Fitting a nanobody to an ester cyclase

How does a binder cover a patch of aromatic and aliphatic side chains while also satisfying the charges and backbone groups among them? That is the problem posed by this site on an ester cyclase from Bacillales.

Here is the target: MSKRALVNRWFNEVFTKGDVNSLKEITAPDFVSHVPDHDFKGHDAFIKEFMEWYRKVFIDDEWTIDDYLEIDNKSVVRYTGYMTYKGGWFDIPSTDQRVKETGMMIIRFENGLIKEMWCEMSDLNLMHQLRPFN

And here is the starting nanobody: EVKLVESGGGLVQPGGSLRLSCAASGFNQENYITGWYRQTPGKQRDLVADIISEDLIRYGDSVKGRFTISRDNTKNTVYLQMNSLKPEDTAVYYCARAPVGIFSNKRYWGQGTQVTVSS

Co-folded model of the target and the binder:
């Protein structure tokens, strides 16, 4: 399976569908995802610490790959996502807000699988979109 | 290790003022939300105020105009200035802090400080 195909499944199956089986198929058992404030090490950590929470908070994700580059055993991805907020983040109430997240990832592949990811995203701008006017 | 230390609680008469402080240590993120919550016995914790930056401040309706939240970036400390205190403000006040991030939603809590407004 190509690197681009694995990236497509990451967005469309892991995020949009919340598919745990797809996560296990496309990532190494010991994969690491680096985010600004935390590392998720392995499948169980990513599922329990992130995926279960995310699916309660955001639904109906739509992801676009805006730029895609490959060099050696890595990909660089620039992306845009739209999702519906259902509540639960910092006690911000839901009004079914449709919000936008942008980001970039460096993805390292090993043995045809995602082995390591470095993720940077527009979380502060996402928070700005969610806070209600008072 | 992350630690939040509240101070400034106490007994005060109606109409009085108190200033709460929440000092953080071991917290290495620069983008974080810090909030004050309060709880009376038998009730859930209610948001009093929170701050991400000087432009992103939120107040509960019952404290708006009386309480002011502020942040001292050099001391990693968040303050709650409480003016025109009422008996209804009697509660345990908790500081909470978390990084602003969709992938990291851990919230850290202080031990709480008692505020009692009584004659």
């Amino acid at each position: 399976m190509s690197k681009r195909a694995l990236v497509n499944r990451w967005f469309n199956e892991v995020f949009t569908k919340g598919d745990v089986n797809s996560l296990k198929e496309i990532t190494a058992p010991d994969f690491v995802s680096h985010v600004p404030d935390h590392d998720f090490k392995g499948h169980d950590a990513f599922i329990k610490e992130f995926m279960e929470w995310y699916r309660k908070v955001f639904i109906d994700d739509e992801w676009t790959i805006d730029d895609y580059l490959e060099i050696d055993n890595k990909s660089v991805v620039r992306y845009t996502g739209y999702m519906t907020y259902k509540g639960g983040w910092f006690d911000i109430p839901s009004t079914d807000q449709r919000v936008k997240e942008t980001g970039m990832m460096i993805i390292r592949f090993e043995n045809g699988l995602i082995k390591e990811m470095w993720c940077e995203m527009s979380d502060l701008n996402l928070m700005h979109q969610l806070r209600p006017f008072n | 290790e992350v630690k939040l230390v509240e101070s400034g609680g106490g007994l005060v008469q109606p109409g009085g003022s108190l200033r709460l402080s929440c000092a953080a240590s071991g917290f290495n993120q620069e983008n974080y939300i810090t909030g004050w919550y309060r709880q009376t016995p038998g009730k859930q914790r209610d948001l009093v105020a929170d701050i991400i930056s000087e432009d992103l401040i939120r107040y509960g309706d019952s404290v708006k105009g009386r309480f002011t939240i502020s942040r001292d970036n050099t001391k990693n400390t968040v303050y709650l200035q409480m003016n025109s205190l009422k008996p209804e403000d009697t509660a345990v006040y908790y500081c909470a802090r978390a990084p602003v991030g969709i992938f990291s939603n851990k919230r850290y809590w202080g031990q709480g400080t008692q505020v009692t407004v009584s004659s």

Every structure and effect here comes from a model's assessment of the interface, not from measurement. Numbering is sequential along each chain, with no antibody scheme.

We begin with I57K and V100N. The binder's Ile57, in CDR2, only grazes target Arg131, while its Val100, in CDR3, rests on target Leu124 and Met127. Predicted binding is weaker, and no reliable pose emerges. An amide probably suits that greasy surface poorly, though either substitution could be responsible.

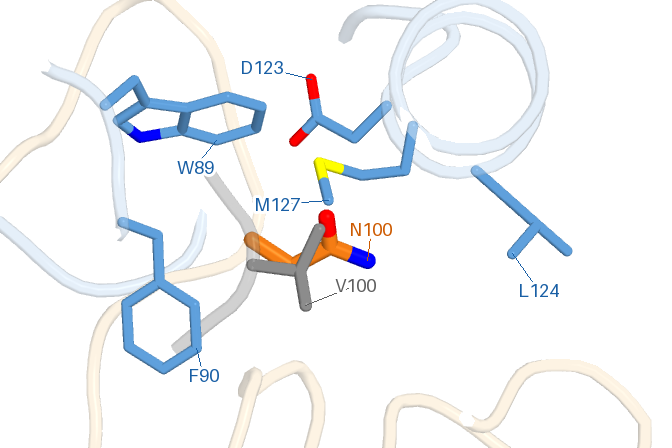
V100N is shown near target Leu124 and Met127, with the old side chain gray, the new one orange and target residues blue. Throughout, dashed lines are the polar contacts of just the one model drawn; a bond that most other predictions lack is treated as absent in the text.

Q29N shortens a CDR1 glutamine that lies just within reach of target Asp37. Predicted binding is essentially unchanged. The asparagine hydrogen-bonds to Asp37, perhaps merely replacing bonds to water, and the starting design remains the running best.

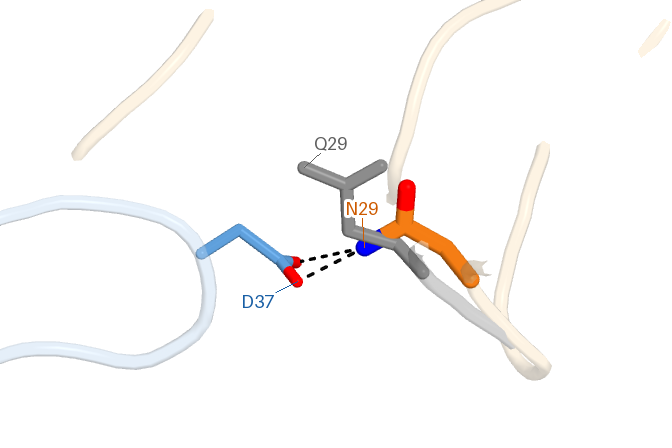
Q29N is shown beside target Asp37.

Now take I33P, I52G and N105S, one in each CDR, where the original residues lie against target Phe90, Met127 and Trp53, respectively. The modelled interaction gets weaker. The variant cannot be placed with confidence, so lost packing and altered backbone flexibility are only plausible explanations.

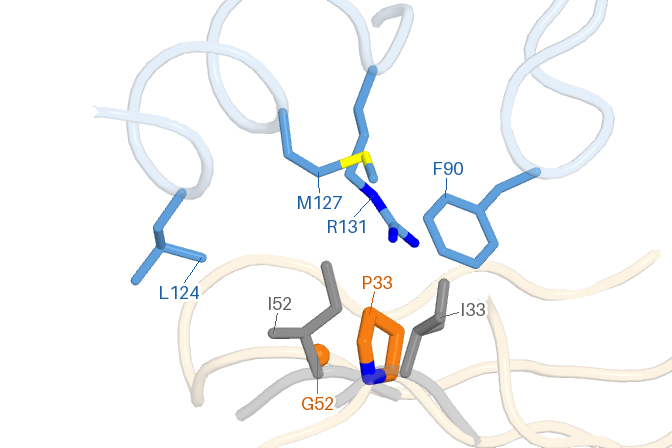
I33P and I52G are laid onto the earlier pose, near target Phe90 and Met127.

D50N changes the CDR2 residue that forms a salt bridge with target Arg131, and I102R replaces a CDR3 isoleucine nestled against target Trp53 and Asp123. The pair is computed to be unfavorable, with no dependable pose. Putting a long, charged side chain in a largely nonpolar space may contribute.

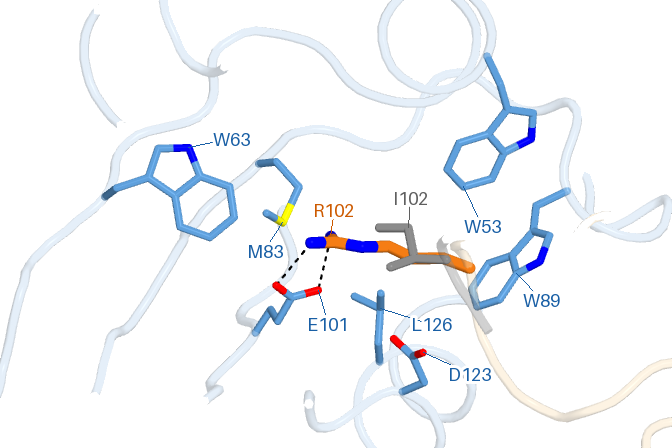
I102R is shown among target Trp53, Trp89, Glu101 and Asp123.

D50S alters the same salt bridge, together with Y59S at a CDR2 tyrosine that skims target Asn134. Predicted binding stays about level, and neither is kept. The pose shifts: binder Ser50 and Tyr37 settle on target Phe90, while binder Arg58 loses its bond to that residue's backbone. The salt bridge appears dispensable when other contacts compensate.

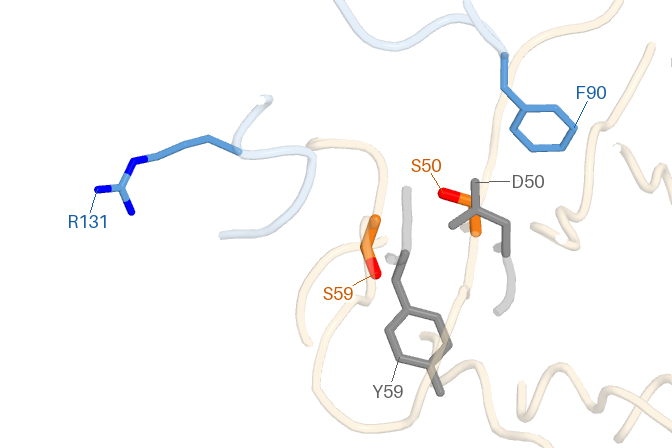
D50S and Y59S are shown with target Phe90 and Arg131.

I33D and D50W replace the binder's isoleucine on target Phe90 and its aspartate opposite target Arg131. Predicted binding is reduced. There is no trustworthy pose to inspect, but a charge against a phenyl ring and a bulky indole nearby could both be costly.

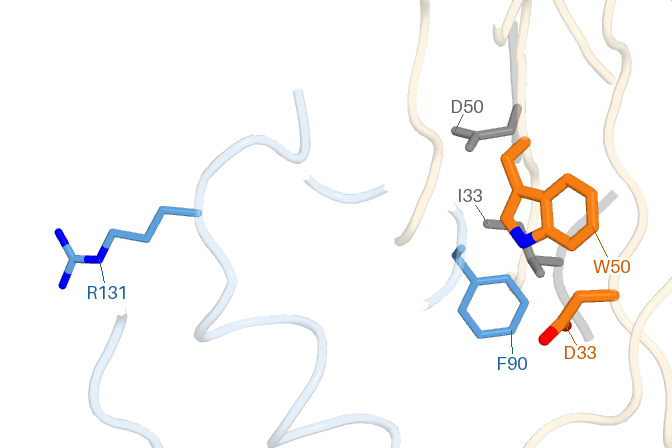
D50W and I33D are shown near target Phe90 and Arg131.

G101S adds a small side chain to a CDR3 glycine that scarcely meets target Trp89 and Asp123. Predicted binding is stronger, and this variant becomes the running best. The serine's backbone hydrogen-bonds to Trp89, and binder Val100 now packs against that ring too. Serine, being less flexible than glycine, may steady the loop in a useful shape.

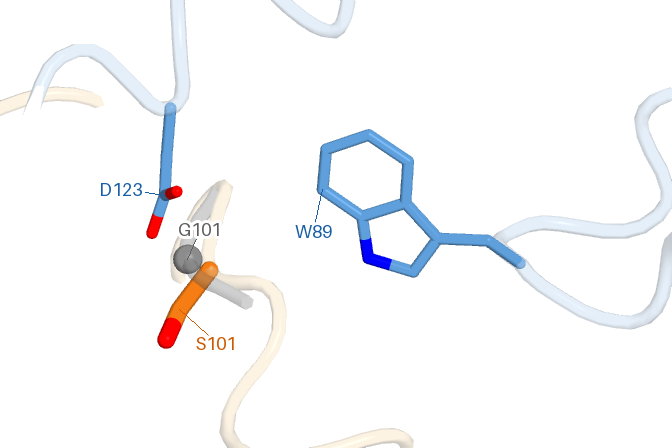
G101S is shown with target Trp89 and Asp123.

Next come D55E in CDR2, with P99Y and N105D in CDR3. The old residues make only glancing contact: the aspartate with target Asn134, the proline with target Asp37 and Phe90, and the asparagine with target Trp53. The modelled interaction gets stronger, and all three are carried forward. Binder Glu55 bonds backbone to backbone with target Asn134, binder Tyr99 covers target Pro36 and Asp37, and binder Asp105 fits against target Trp53, Trp89 and Phe90. The broader footprint probably helps, but we cannot credit any one substitution.

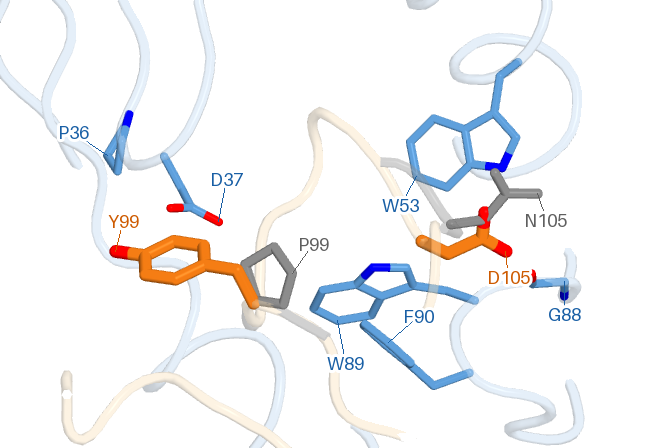
N105D and P99Y are shown with target Pro36, Asp37, Trp53, Trp89 and Phe90.

R58G removes a CDR2 arginine that hydrogen-bonds to the backbone of target Phe90 and Asp91 and lies against the similarly charged target Arg131. The substitution is computed to be unfavorable. Glycine makes no lasting contact, and neighboring backbone bonds to target Asn134 disappear. The arginine's contacts seem to outweigh any repulsion.

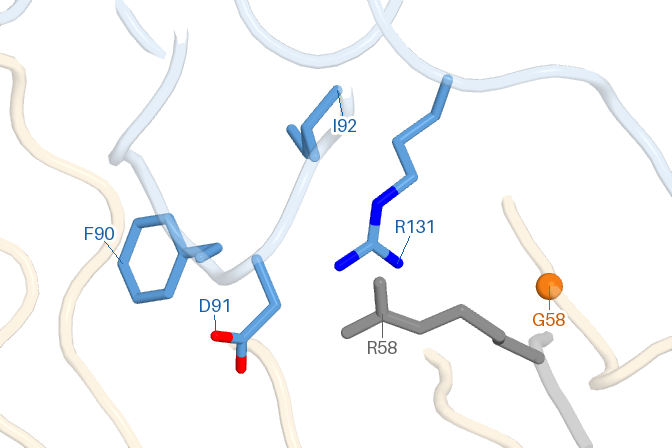
R58G is shown beside target Phe90, Asp91 and Arg131.

E55D reverts the residue whose backbone pairs with target Asn134. There is little change in predicted binding, and the running best keeps glutamate. Aspartate preserves the pairing and touches target Phe133, which suggests that the backbone matters more here than side-chain length.

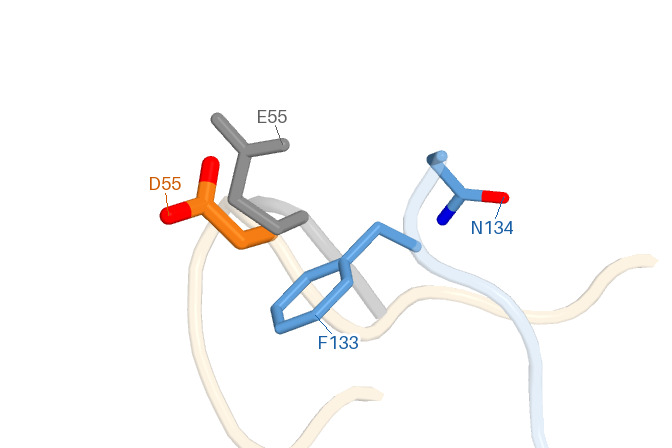
E55D is shown with target Phe133 and Asn134.

V100M, S101K and I102Y rewrite the middle of CDR3. On the target, the valine touches Trp89, Leu124 and Met127, the serine bonds to Trp89 and Asp123, and the isoleucine sits among Phe58, Trp89, Asp123 and Leu126. Predicted binding is much weaker. The new tyrosine bonds to target Glu101, but the bonds to target Asp123 are gone, and binder Tyr99 leaves target Pro36 and Asp37. Together, the larger side chains probably displace the loop.

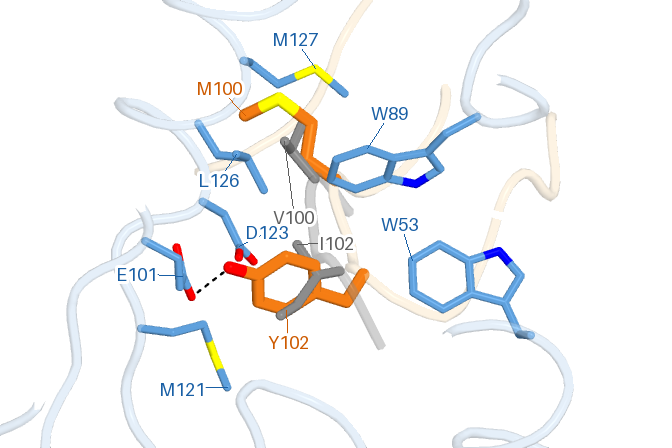
I102Y and V100M are shown among target Trp53, Glu101, Asp123 and Met127.

Y99D replaces the ring lying on target Pro36 and Asp37, while I102F changes that same enclosed isoleucine. The modelled interaction weakens sharply. The phenylalanine finds target Phe50, Tyr54 and Phe58, but the new aspartate faces the negative charge of target Asp37. Repulsion and lost packing are likely causes, although the extra bulk at binder position 102 may share the blame.

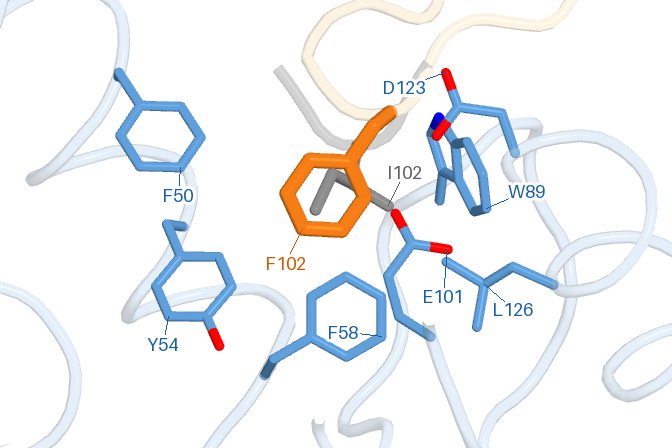
I102F is shown among target Phe50, Tyr54, Phe58 and Leu126.

Consider L56E with D105W. The CDR2 leucine leans on target His128, Arg131 and Phe133, and the CDR3 aspartate on target Trp53, Trp89 and Phe90. Predicted binding is reduced. Glutamate bonds to His128 but loses Arg131, and tryptophan retains only Trp53. A large ring apparently need not fit better just because its neighbors are aromatic, though the two effects are not separated.

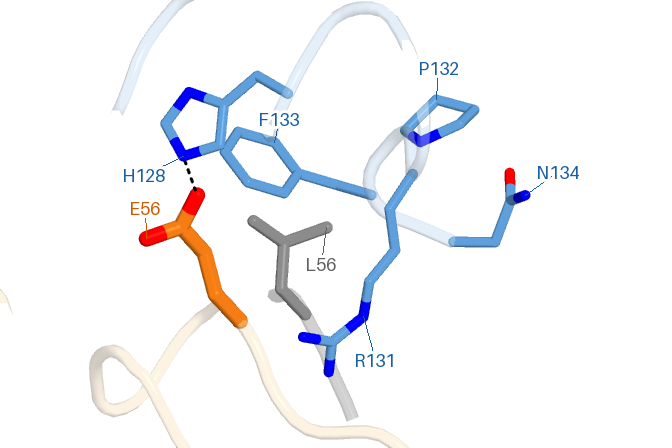
L56E is shown near target His128, Arg131 and Phe133.

S101Y exchanges the serine that bonds to target Trp89 and Asp123. The result is weaker predicted binding. Tyrosine keeps the backbone bond to Trp89 and reaches target Pro36, but gives up the bond to Asp123. Since serine outperforms both glycine and tyrosine, a small polar side chain seems to suit this position.

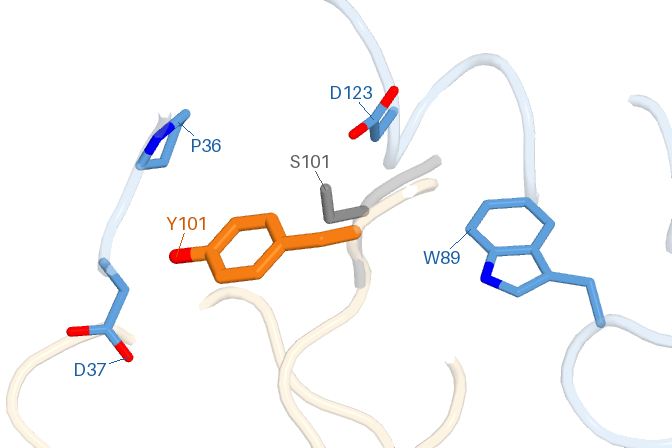
S101Y is shown with target Pro36, Trp89 and Asp123.

N28I changes a CDR1 residue with no persistent target contact, and I57L changes a CDR2 residue whose backbone bonds to target Asn134. Predicted binding is improved, and both join the running best. The new isoleucine also stays off the target, the leucine keeps the backbone bond, and binder Val100 gains contact with target Asp123. These small differences do not really explain the gain.

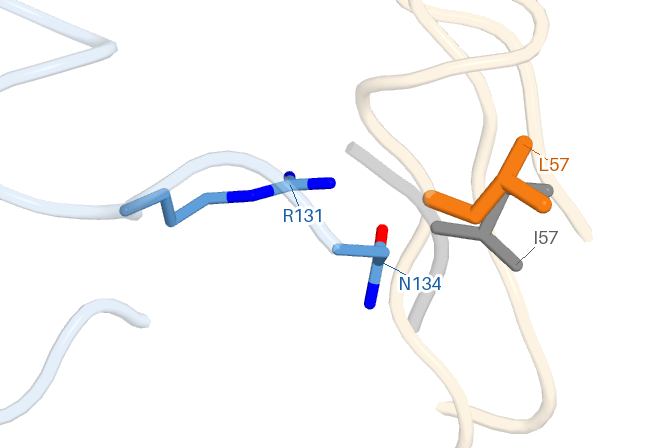
I57L is shown beside target Arg131 and Asn134.

E55D and R58G now come together. The glutamate engages target Phe133 and Asn134, and the arginine target Phe90, Asp91 and Arg131. The combination is computed to be strongly unfavorable. Aspartate loses steady contact, and glycine hardly reaches Arg131. Since E55D alone is tolerated in the earlier background, the arginine may be what holds this stretch of CDR2 in place.

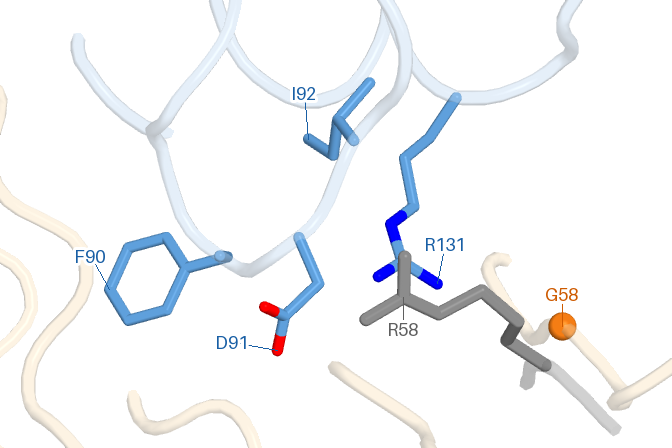
R58G is shown with target Phe90, Asp91, Ile92 and Arg131.

D50L and I52M replace the CDR2 residues that pair with target Arg131 and rest on target Met127. The modelled interaction gets weaker. Leucine meets target Phe90 and methionine spreads over target Leu124, Met127 and His128, yet the salt bridge is gone and binder Glu55 loses target Phe133 and Asn134. The added nonpolar contact seems not to repay the wider disturbance of CDR2.

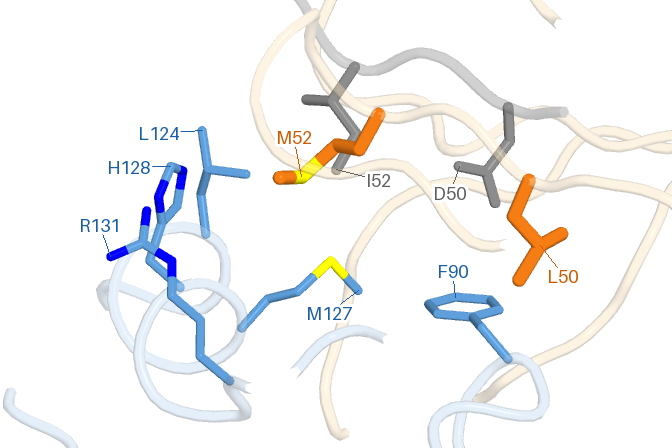
I52M and D50L are shown near target Phe90, Met127, His128 and Arg131.

The best design overall carries N28I, D55E, I57L, P99Y, G101S and N105D. Its predicted binding is far stronger than that of the start, although the modelled interface is only moderately confident.

Here is its sequence: EVKLVESGGGLVQPGGSLRLSCAASGFIQENYITGWYRQTPGKQRDLVADIISEELLRYGDSVKGRFTISRDNTKNTVYLQMNSLKPEDTAVYYCARAYVSIFSDKRYWGQGTQVTVSS

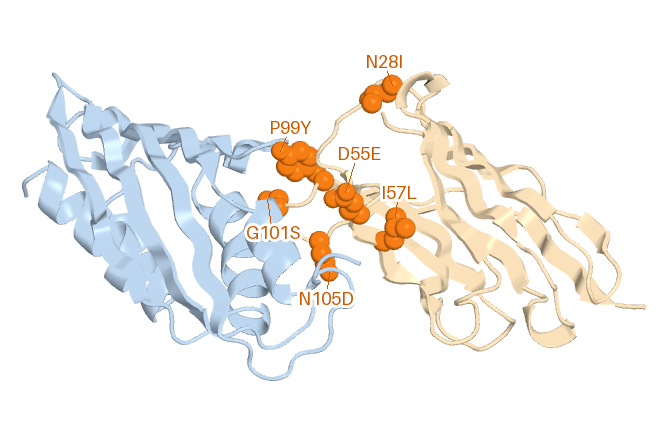
The whole final complex is shown with the target pale blue, the binder pale orange and side chains that differ from the start as orange spheres.

So what does this target want? The predictions favor a CDR3 with well-fitted nonpolar side chains: Val100 against target Trp89, Leu124 and Met127, Ile102 against target Tyr54, Phe58 and Leu126, and Phe103, never varied here, against target Val35, Phe40, Phe50 and Met121. A small serine at binder position 101 is the one gain traced to a single substitution. On either side, the favored design puts a tyrosine at 99 over target Pro36 and Asp37, and a compact aspartate at 105 beside target Trp53, Trp89 and Phe90.

Around that core, the predictions favor polar anchors. Binder Arg58 holds the backbone of target Phe90 and Asp91, binder Tyr37 and Arg107 engage target Asp91, and the CDR2 backbone bonds to target Asn134, while the salt bridge from binder Asp50 looks negotiable. They argue against removing binder Arg58 or putting a bulky residue at 101. Less certainly, because those substitutions come in combinations, they also disfavor enlarging the middle of CDR3, making its nonpolar residues polar, and placing an acid opposite target Asp37.